The target was a bacterial VapC family toxin from a type II toxin-antitoxin system. Its binding site was a largely nonpolar surface formed by several helices and the neighboring loops.

Target sequence: MKILLDTHLLIWAKTLPARLPQAAREAIVDELAAPYFSTVSIWEASIKFGLGRDDSSLVEPRRLRSVLLESGFEELDLSARHALAVSDLPLHHGDPFDRMLITQAKLEAMLFLTADKELAEYGDPVRLVG

Starting minibinder, 87 residues: MPRRSLREILESLSPEERAEFLLEHNEEDFRRYEEEGVSFDEFVEELPDYDEEEIVFRVLMFMMLIETYRAAKREGGRAAFIRLLMQ

In silico complex, binder last:
């Protein structure tokens, strides 16, 4: 089962594992699971790191990517197909990063794990874990 | 006639020229996005005529510019936008 994690879960998994919800932890370690991260999440981290926002969850993006790859996560690239399909997603909330991640998960048949209750309104493939 | 990609245009400009170019060519779209509720999806609907690498580049740039625009509004508008893009 392919699982795509939202950006905060990825950061928590590698920097603050005590904050990672138990359901997310169980999904990642399931031997039948194939955990993924998107280049969109790395881009989001890069933008927010470069802007210097005071968000204690932020991490240097190159370190985040390398640690995820070393831990066995697979990287999902952003394609034009993914980008163009975002307009098919219902307009529940406007954050372009979240909308792109959900779109990628739909097109790539992945379960999308998030702790953000607002994203549960999208339904499949979103799985609330927090 | 070759059509110059956004990447090629930006690479031909100095850092300050890039920031001014991006602001001038996107400021109304950012304002509409933040103030009138125009969705990111409407931006995407204008992309199908570009090749695949250009589509991806433009989407990633827009996502970056929107976050920079939001940050700039909290710090001082146009001058802050230019400063943040030059970092």
């Amino acid at each position: 089962m392919k699982i795509l994690l939202d950006t905060h879960l990825l950061i928590w998994a590698k920097t603050l594992p005590a904050r990672l919800p138990q359901a997310a932890r169980e999904a990642i370690v399931d031997e039948l699971a194939a955990p993924y991260f998107s280049t969109v999440s790395i881009w989001e981290a890069s933008i927010k790191f470069g802007l210097g926002r005071d968000d204690s969850s932020l991490v240097e993006p190159r370190r985040l990517r390398s640690v995820l790859l070393e831990s066995g996560f697979e990287e999902l690239d952003l394609s034009a197909r993914h980008a163009l399909a975002v307009s098919d997603l219902p307009l529940h909330h406007g954050d372009p990063f979240d909308r792109m991640l959900i779109t990628q998960a739909k097109l790539e048949a992945m379960l999308f794990l998030t702790a953000d209750k607002e994203l549960a309104e999208y339904g499949d493939p979103v799985r609330l874990v927090g | 006639m070759p059509r110059r990609s956004l990447r090629e245009i930006l690479e031909s400009l100095s850092p300050e020229e890039r920031a001014e170019f991006l602001l001038e060519h996107n400021e109304e779209d950012f304002r509409r996005y933040e103030e009138e509720g125009v969705s990111f999806d409407e931006f995407v609907e204008e992309l199908p005529d570009y090749d695949e690498e250009e589509i991806v580049f433009r989407v990633l740039m827009f996502m970056m510019l929107i976050e920079t625009y939001r940050a700039a509004k909290r710090e001082g508008g146009r001058a802050a936008f230019i400063r943040l893009l030059m970092q």

The binder's fourth helix ran from target Ala80 and Leu84, past Trp43 and Phe97, to Leu51, while its third helix covered target Val86 and Ser87. Each mutant was made from the best design so far, called the template. All structures and binding effects here were computed, and would need experiments to confirm them.

All told, the D41E+L60I+E67L mutant was predicted to bind far more weakly than the starting design. Binder Asp41 had formed a salt bridge with target Arg99, Leu60 had rested against Trp43 and Leu78, and Glu67 had lain across Ile47 and Phe97. The mutant could not be placed reliably on the target, and with three contact positions changed together, none could be singled out.

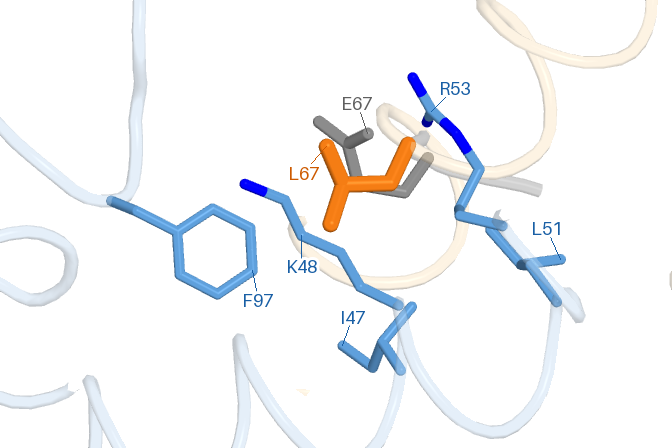
E67L near target Ile47, Leu51 and Phe97, with the old side chain in gray, the new one in orange and target residues in blue. Here and below, any dashes link polar atoms that lie close in one sampled model; the text counts only contacts that most of the models share.

Versus the template, Y33W+E52T+Q87E was predicted to be a much weaker binder. Binder Tyr33 had hydrogen-bonded to the backbone of target Gly94, Glu52 had touched Ala80, and Gln87 had grazed Gly50. Tryptophan lacks tyrosine's hydroxyl and threonine is a poor helix former, but the binding geometry was too uncertain to check either explanation.

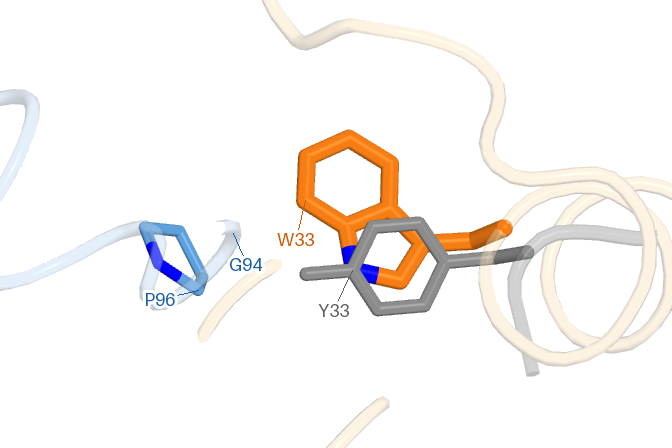
Y33W overlaid on the template's pose, beside target Gly94 and Pro96.

In the presence of E45R+P48E+T68V, modelled binding appeared enhanced, and this mutant became the template. On binder helix 3, Arg45 settled against target Ser87, which glutamate had only brushed. Loop residue 48 lost most of its contact with target Leu84, and residue 68 stayed at the fringe of target Leu51. Arginine's longer reach may have supplied the gain, though it was not tested alone.

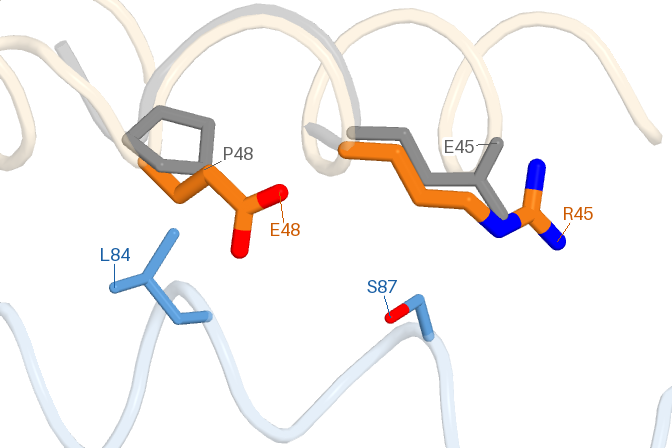
P48E and E45R with target Leu84 and Ser87.

Introducing E52H+E67D+L84F gave a steep decline in predicted binding. In the template, binder Glu52 met target Ala80, Glu67 met Ile47 and Phe97, and the binder's own Leu84, on helix 5, met Leu51. No dependable complex emerged. One possibility was that the shorter aspartate offered less hydrocarbon to a nonpolar patch while keeping the charge.

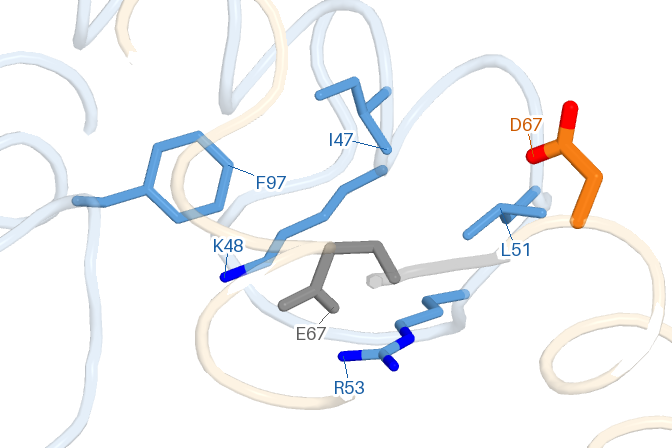
E67D superimposed on the template's pose, near target Ile47, Lys48 and Phe97.

It seemed from the prediction that V38A+E52V+I55S+R74L bound far less strongly than the template. Binder Val38 had made no lasting contact, Glu52 and Ile55 had covered target Ala80, and Arg74 had sat near the like-charged target Arg53. Ile55 had also reached target Leu84, so a small polar serine may have left that patch uncovered, although the mutant's placement was unresolved.

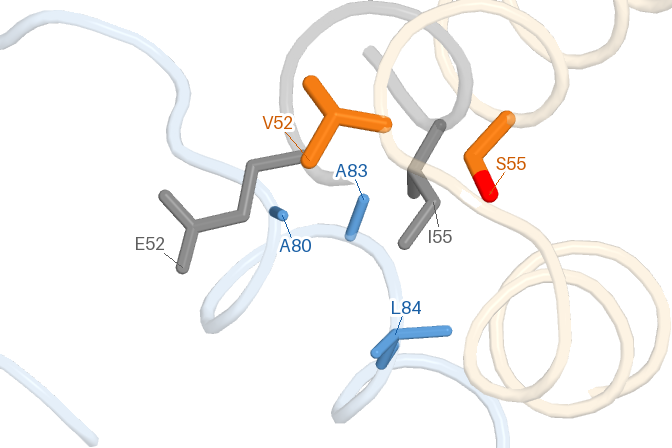
I55S and E52V laid onto the template's pose, with target Ala80, Ala83 and Leu84.

Once L60F+E67R+V68L was introduced, the computed interaction weakened sharply, leaving no trustworthy binding mode. All three mutations fell on binder helix 4. Phenylalanine may have been too bulky for leucine's place against target Trp43 and Leu78, and arginine may have suited Ile47 and Phe97 poorly. Binder Val68 had only skimmed target Leu51.

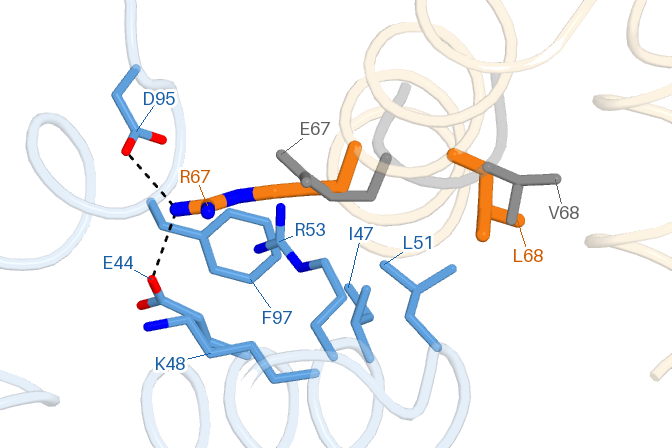
E67R and V68L among target Ile47, Leu51, Asp95 and Phe97.

Overall, D41H+L84W+Q87G was expected to bind far more weakly. Binder His41 hydrogen-bonded to the backbone of target Ser87 but gave up the salt bridge to Arg99, and Gly87 lost a hydrogen bond that glutamine made to the target's Gly50 backbone in this template. Binder Trp84 spread from target Leu51 onto Ile47 and Gly50, yet that extra coverage apparently could not pay for the polar losses.

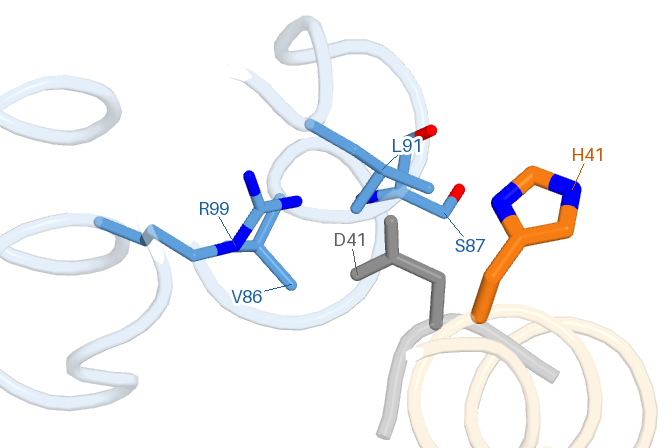
D41H with target Val86, Ser87, Leu91 and Arg99.

Against the template, S14D+M64R was probably the stronger binder in the model, and both mutations were kept. Binder loop residue 14 had no stable target contact either way. Arg64 lay against target Trp43 and Ile47, just as methionine had. Arginine's long stem and flat guanidinium can suit an aromatic neighbor, but the unchanged partners left the gain unexplained.

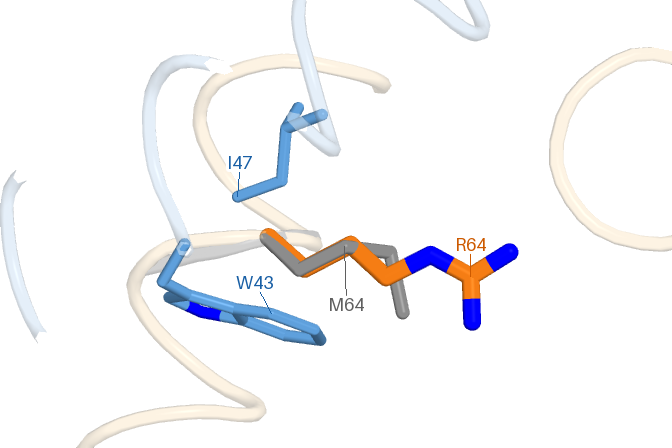
M64R beside target Trp43 and Ile47.

With F62Y+I66L+A71E+E75R present, predicted binding appeared enhanced, so these helix 4 mutations were carried forward. Binder Leu66 made fuller contact with target Pro96 than isoleucine had, and Arg75 gained a hydrogen bond to the backbone of target Leu51. Glu71 kept alanine's contact with that leucine, while Tyr62 stayed off the interface. Closer packing and a long hydrogen-bond donor plausibly both helped.

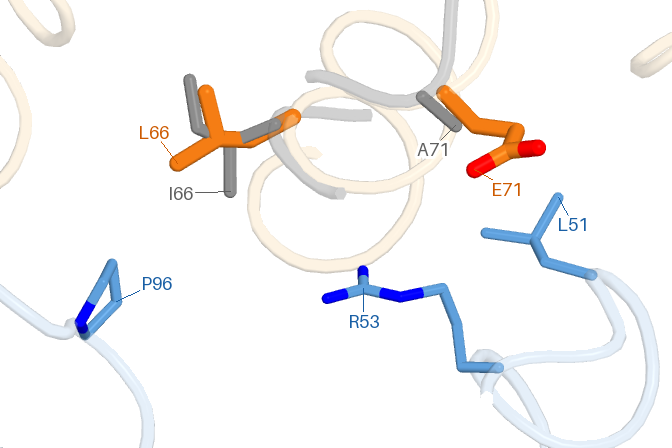
A71E and I66L with target Leu51, Arg53 and Pro96.

Adding Y33N+E48A+V59P+E71F brought a large drop in computed binding, with no credible docked arrangement. In the template, binder Tyr33 touched target Pro96, Glu48 grazed Leu84, Val59 sat on Ala83, and Glu71 met Leu51. Proline was the natural suspect, since it lacks the backbone NH needed within helix 4, but the other mutations could have contributed.

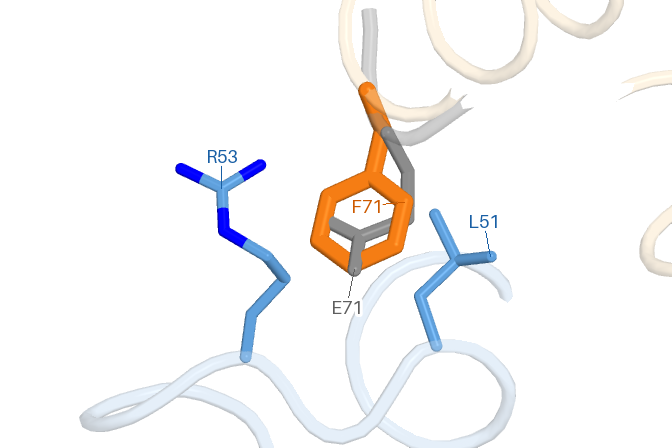
E71F overlaid on the template's pose, near target Leu51 and Arg53.

The modelling suggested that R4E+F30L+L85M bound more strongly than the template, which it replaced. These binder positions, in the N-terminal loop, helix 2 and helix 5, made no persistent target contact before or after, and binder Leu66 actually lost its contact with target Pro96. The interface did not explain the improvement; an effect on the binder's own fold was possible.

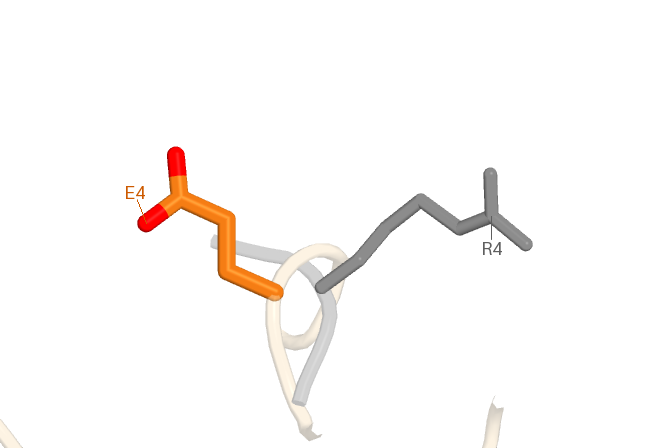
R4E, with no target residue close enough to be drawn.

Once R45I+E52Q+I55D+L60I went in, the predicted interaction weakened greatly, and the binder's position became uncertain. The original residues had contacted target Ser87 (from 45), Ala80 (52 and 55), Leu84 (55), and Trp43 and Leu78 (60). Aspartate at 55 would put a charge against nonpolar side chains, and beta-branched isoleucine at 60 might not fit as leucine did. Both positions had also changed in earlier weak mutants, always in company.

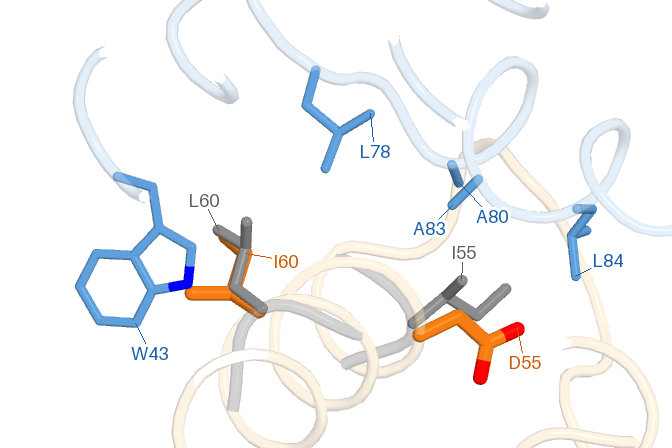
L60I and I55D laid onto the template's pose, with target Trp43, Leu78, Ala80 and Leu84.

Taken together, H25Q+N26L+E67V was computed to bind more strongly and became the template. Binder residues 25 and 26, on helix 2, remained outside the interface. Val67 kept the contacts with target Ile47 and Phe97 without bringing a charge, probably a better match for that greasy patch. Elsewhere, binder Val44 reached target Ser87 and Arg45 hydrogen-bonded to its backbone. Target Arg53 lost both a salt bridge with binder Glu71 and an unfavorable approach to binder Arg74.

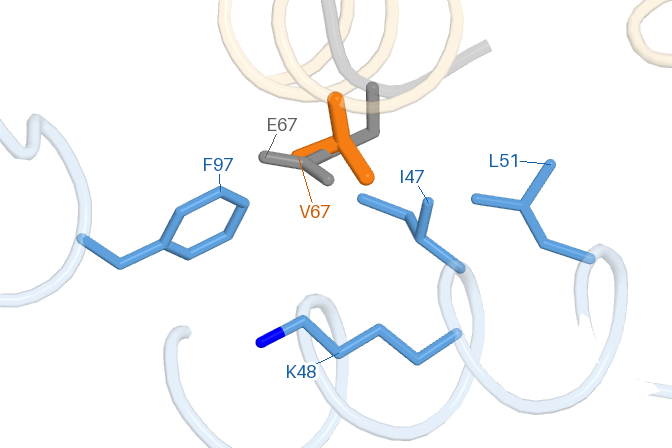
E67V beside target Ile47, Lys48, Leu51 and Phe97.

Compared with the template, F40I+I55T+Q87F was predicted to be the weaker binder. Binder Phe40 had spanned target Val86 and Pro96, whereas the smaller isoleucine reached only Pro96. Thr55 still met target Ala80 and Leu84, but Phe87 lost the faint contact with Gly50, and Val44 slipped off Ser87. Thinner packing may have outweighed a new hydrogen bond from binder Glu52 to the backbone of target Ala80.

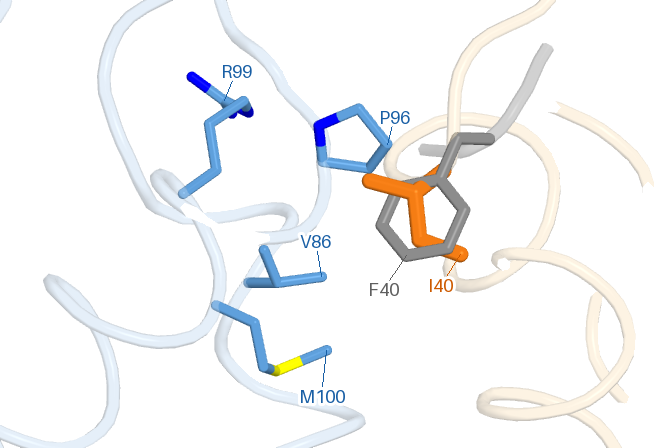
F40I with target Val86, Pro96, Arg99 and Met100.

In the presence of R45E+V67E, which restored two starting residues, modelled binding appeared diminished. Binder Glu45 still touched target Ser87 but lost the backbone hydrogen bond, and Glu67 brought its negative charge close to target Asp95. Binder Val44 and Met63 lost contact with target Ser87 and Met100, respectively, and both charge interactions with target Arg53 returned. This supported Arg45 and Val67 as a pair without separating their contributions.

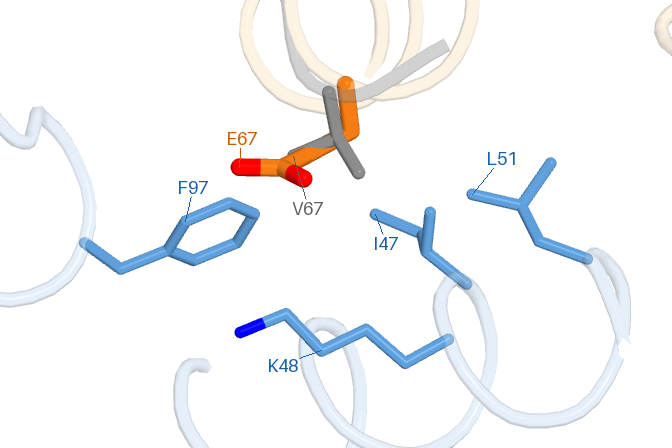
V67E near target Ile47, Lys48, Leu51 and Phe97.

Introducing L47I+R64H+E71S produced a large decline in expected binding. Binder His64 still contacted target Trp43 and Ile47, Ser71 still contacted Leu51, and residue 47 lost only a glancing touch on target Leu84. Such small differences did not account for so big a drop, though shorter side chains may have covered the same partners less well.

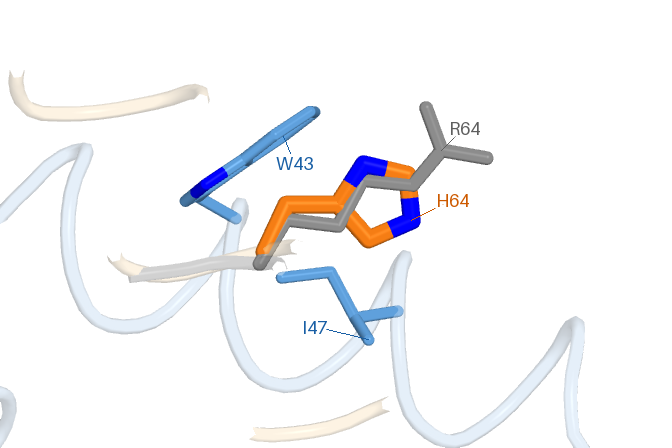
R64H beside target Trp43 and Ile47.

It seemed from the calculation that E48K+V56L bound less strongly than the template. Binder Lys48 still just brushed target Leu84, and Leu56 kept valine's partners, Leu78, Ser79 and Ala80. Further away, binder Tyr33 gained contact with target Pro96, and Glu71 and Arg74 again approached target Arg53, while target Ser87 lost its Val44 contact and Arg45 hydrogen bond. The larger leucine may have nudged the whole binder.

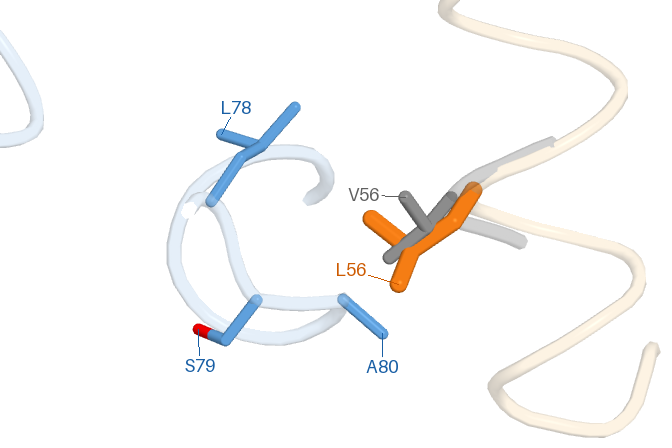
V56L with target Leu78, Ser79 and Ala80.

The best design overall was the template established by H25Q+N26L+E67V, which also carried E45R+P48E+T68V, S14D+M64R, F62Y+I66L+A71E+E75R and R4E+F30L+L85M. It was predicted to bind far better than the starting design, with a confidently modelled interface.

Final sequence: MPRESLREILESLDPEERAEFLLEQLEEDLRRYEEEGVSFDEFVRELEDYDEEEIVFRVLMYMRLLVVYREAKRRGGRAAFIRLMMQ

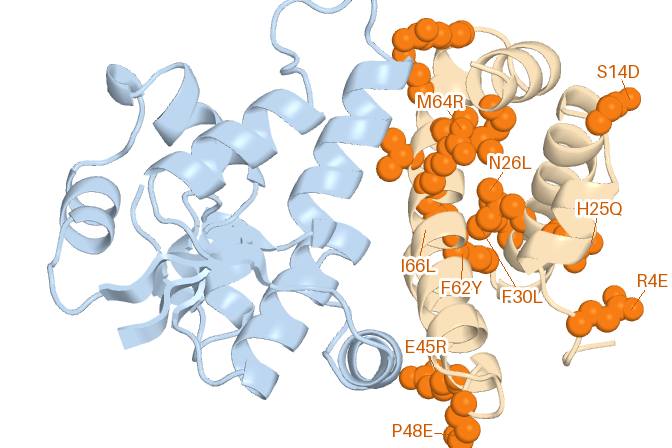
The final complex, with the target in pale blue, the binder in pale orange and side chains that differ from the start as orange spheres.

For this target, the predictions favored a mostly nonpolar face on binder helix 4: Ile55, Val56 and Val59 over the target stretch from Leu78 to Leu84, Leu60 against Trp43, Met63 against Pro96, Phe97 and Met100, and a small, uncharged Val67 against Ile47 and Phe97. Long charged side chains suited the neighboring positions, with binder Arg64 along target Trp43, and Glu71 and Arg75 at target Leu51. On helix 3, they favored an aromatic Phe40 across target Val86 and Pro96, a compact nonpolar Val44, an acidic Asp41 paired with target Arg99, and Arg45 reaching the backbone of target Ser87.

They disfavored mutants with polar residues at binder position 55, replacements for Asp41, Glu52, Leu60 or Leu84, or proline within helix 4, and leaned against a charge at 67. Every mutation was tested alongside others, so these single-position preferences remained inferences.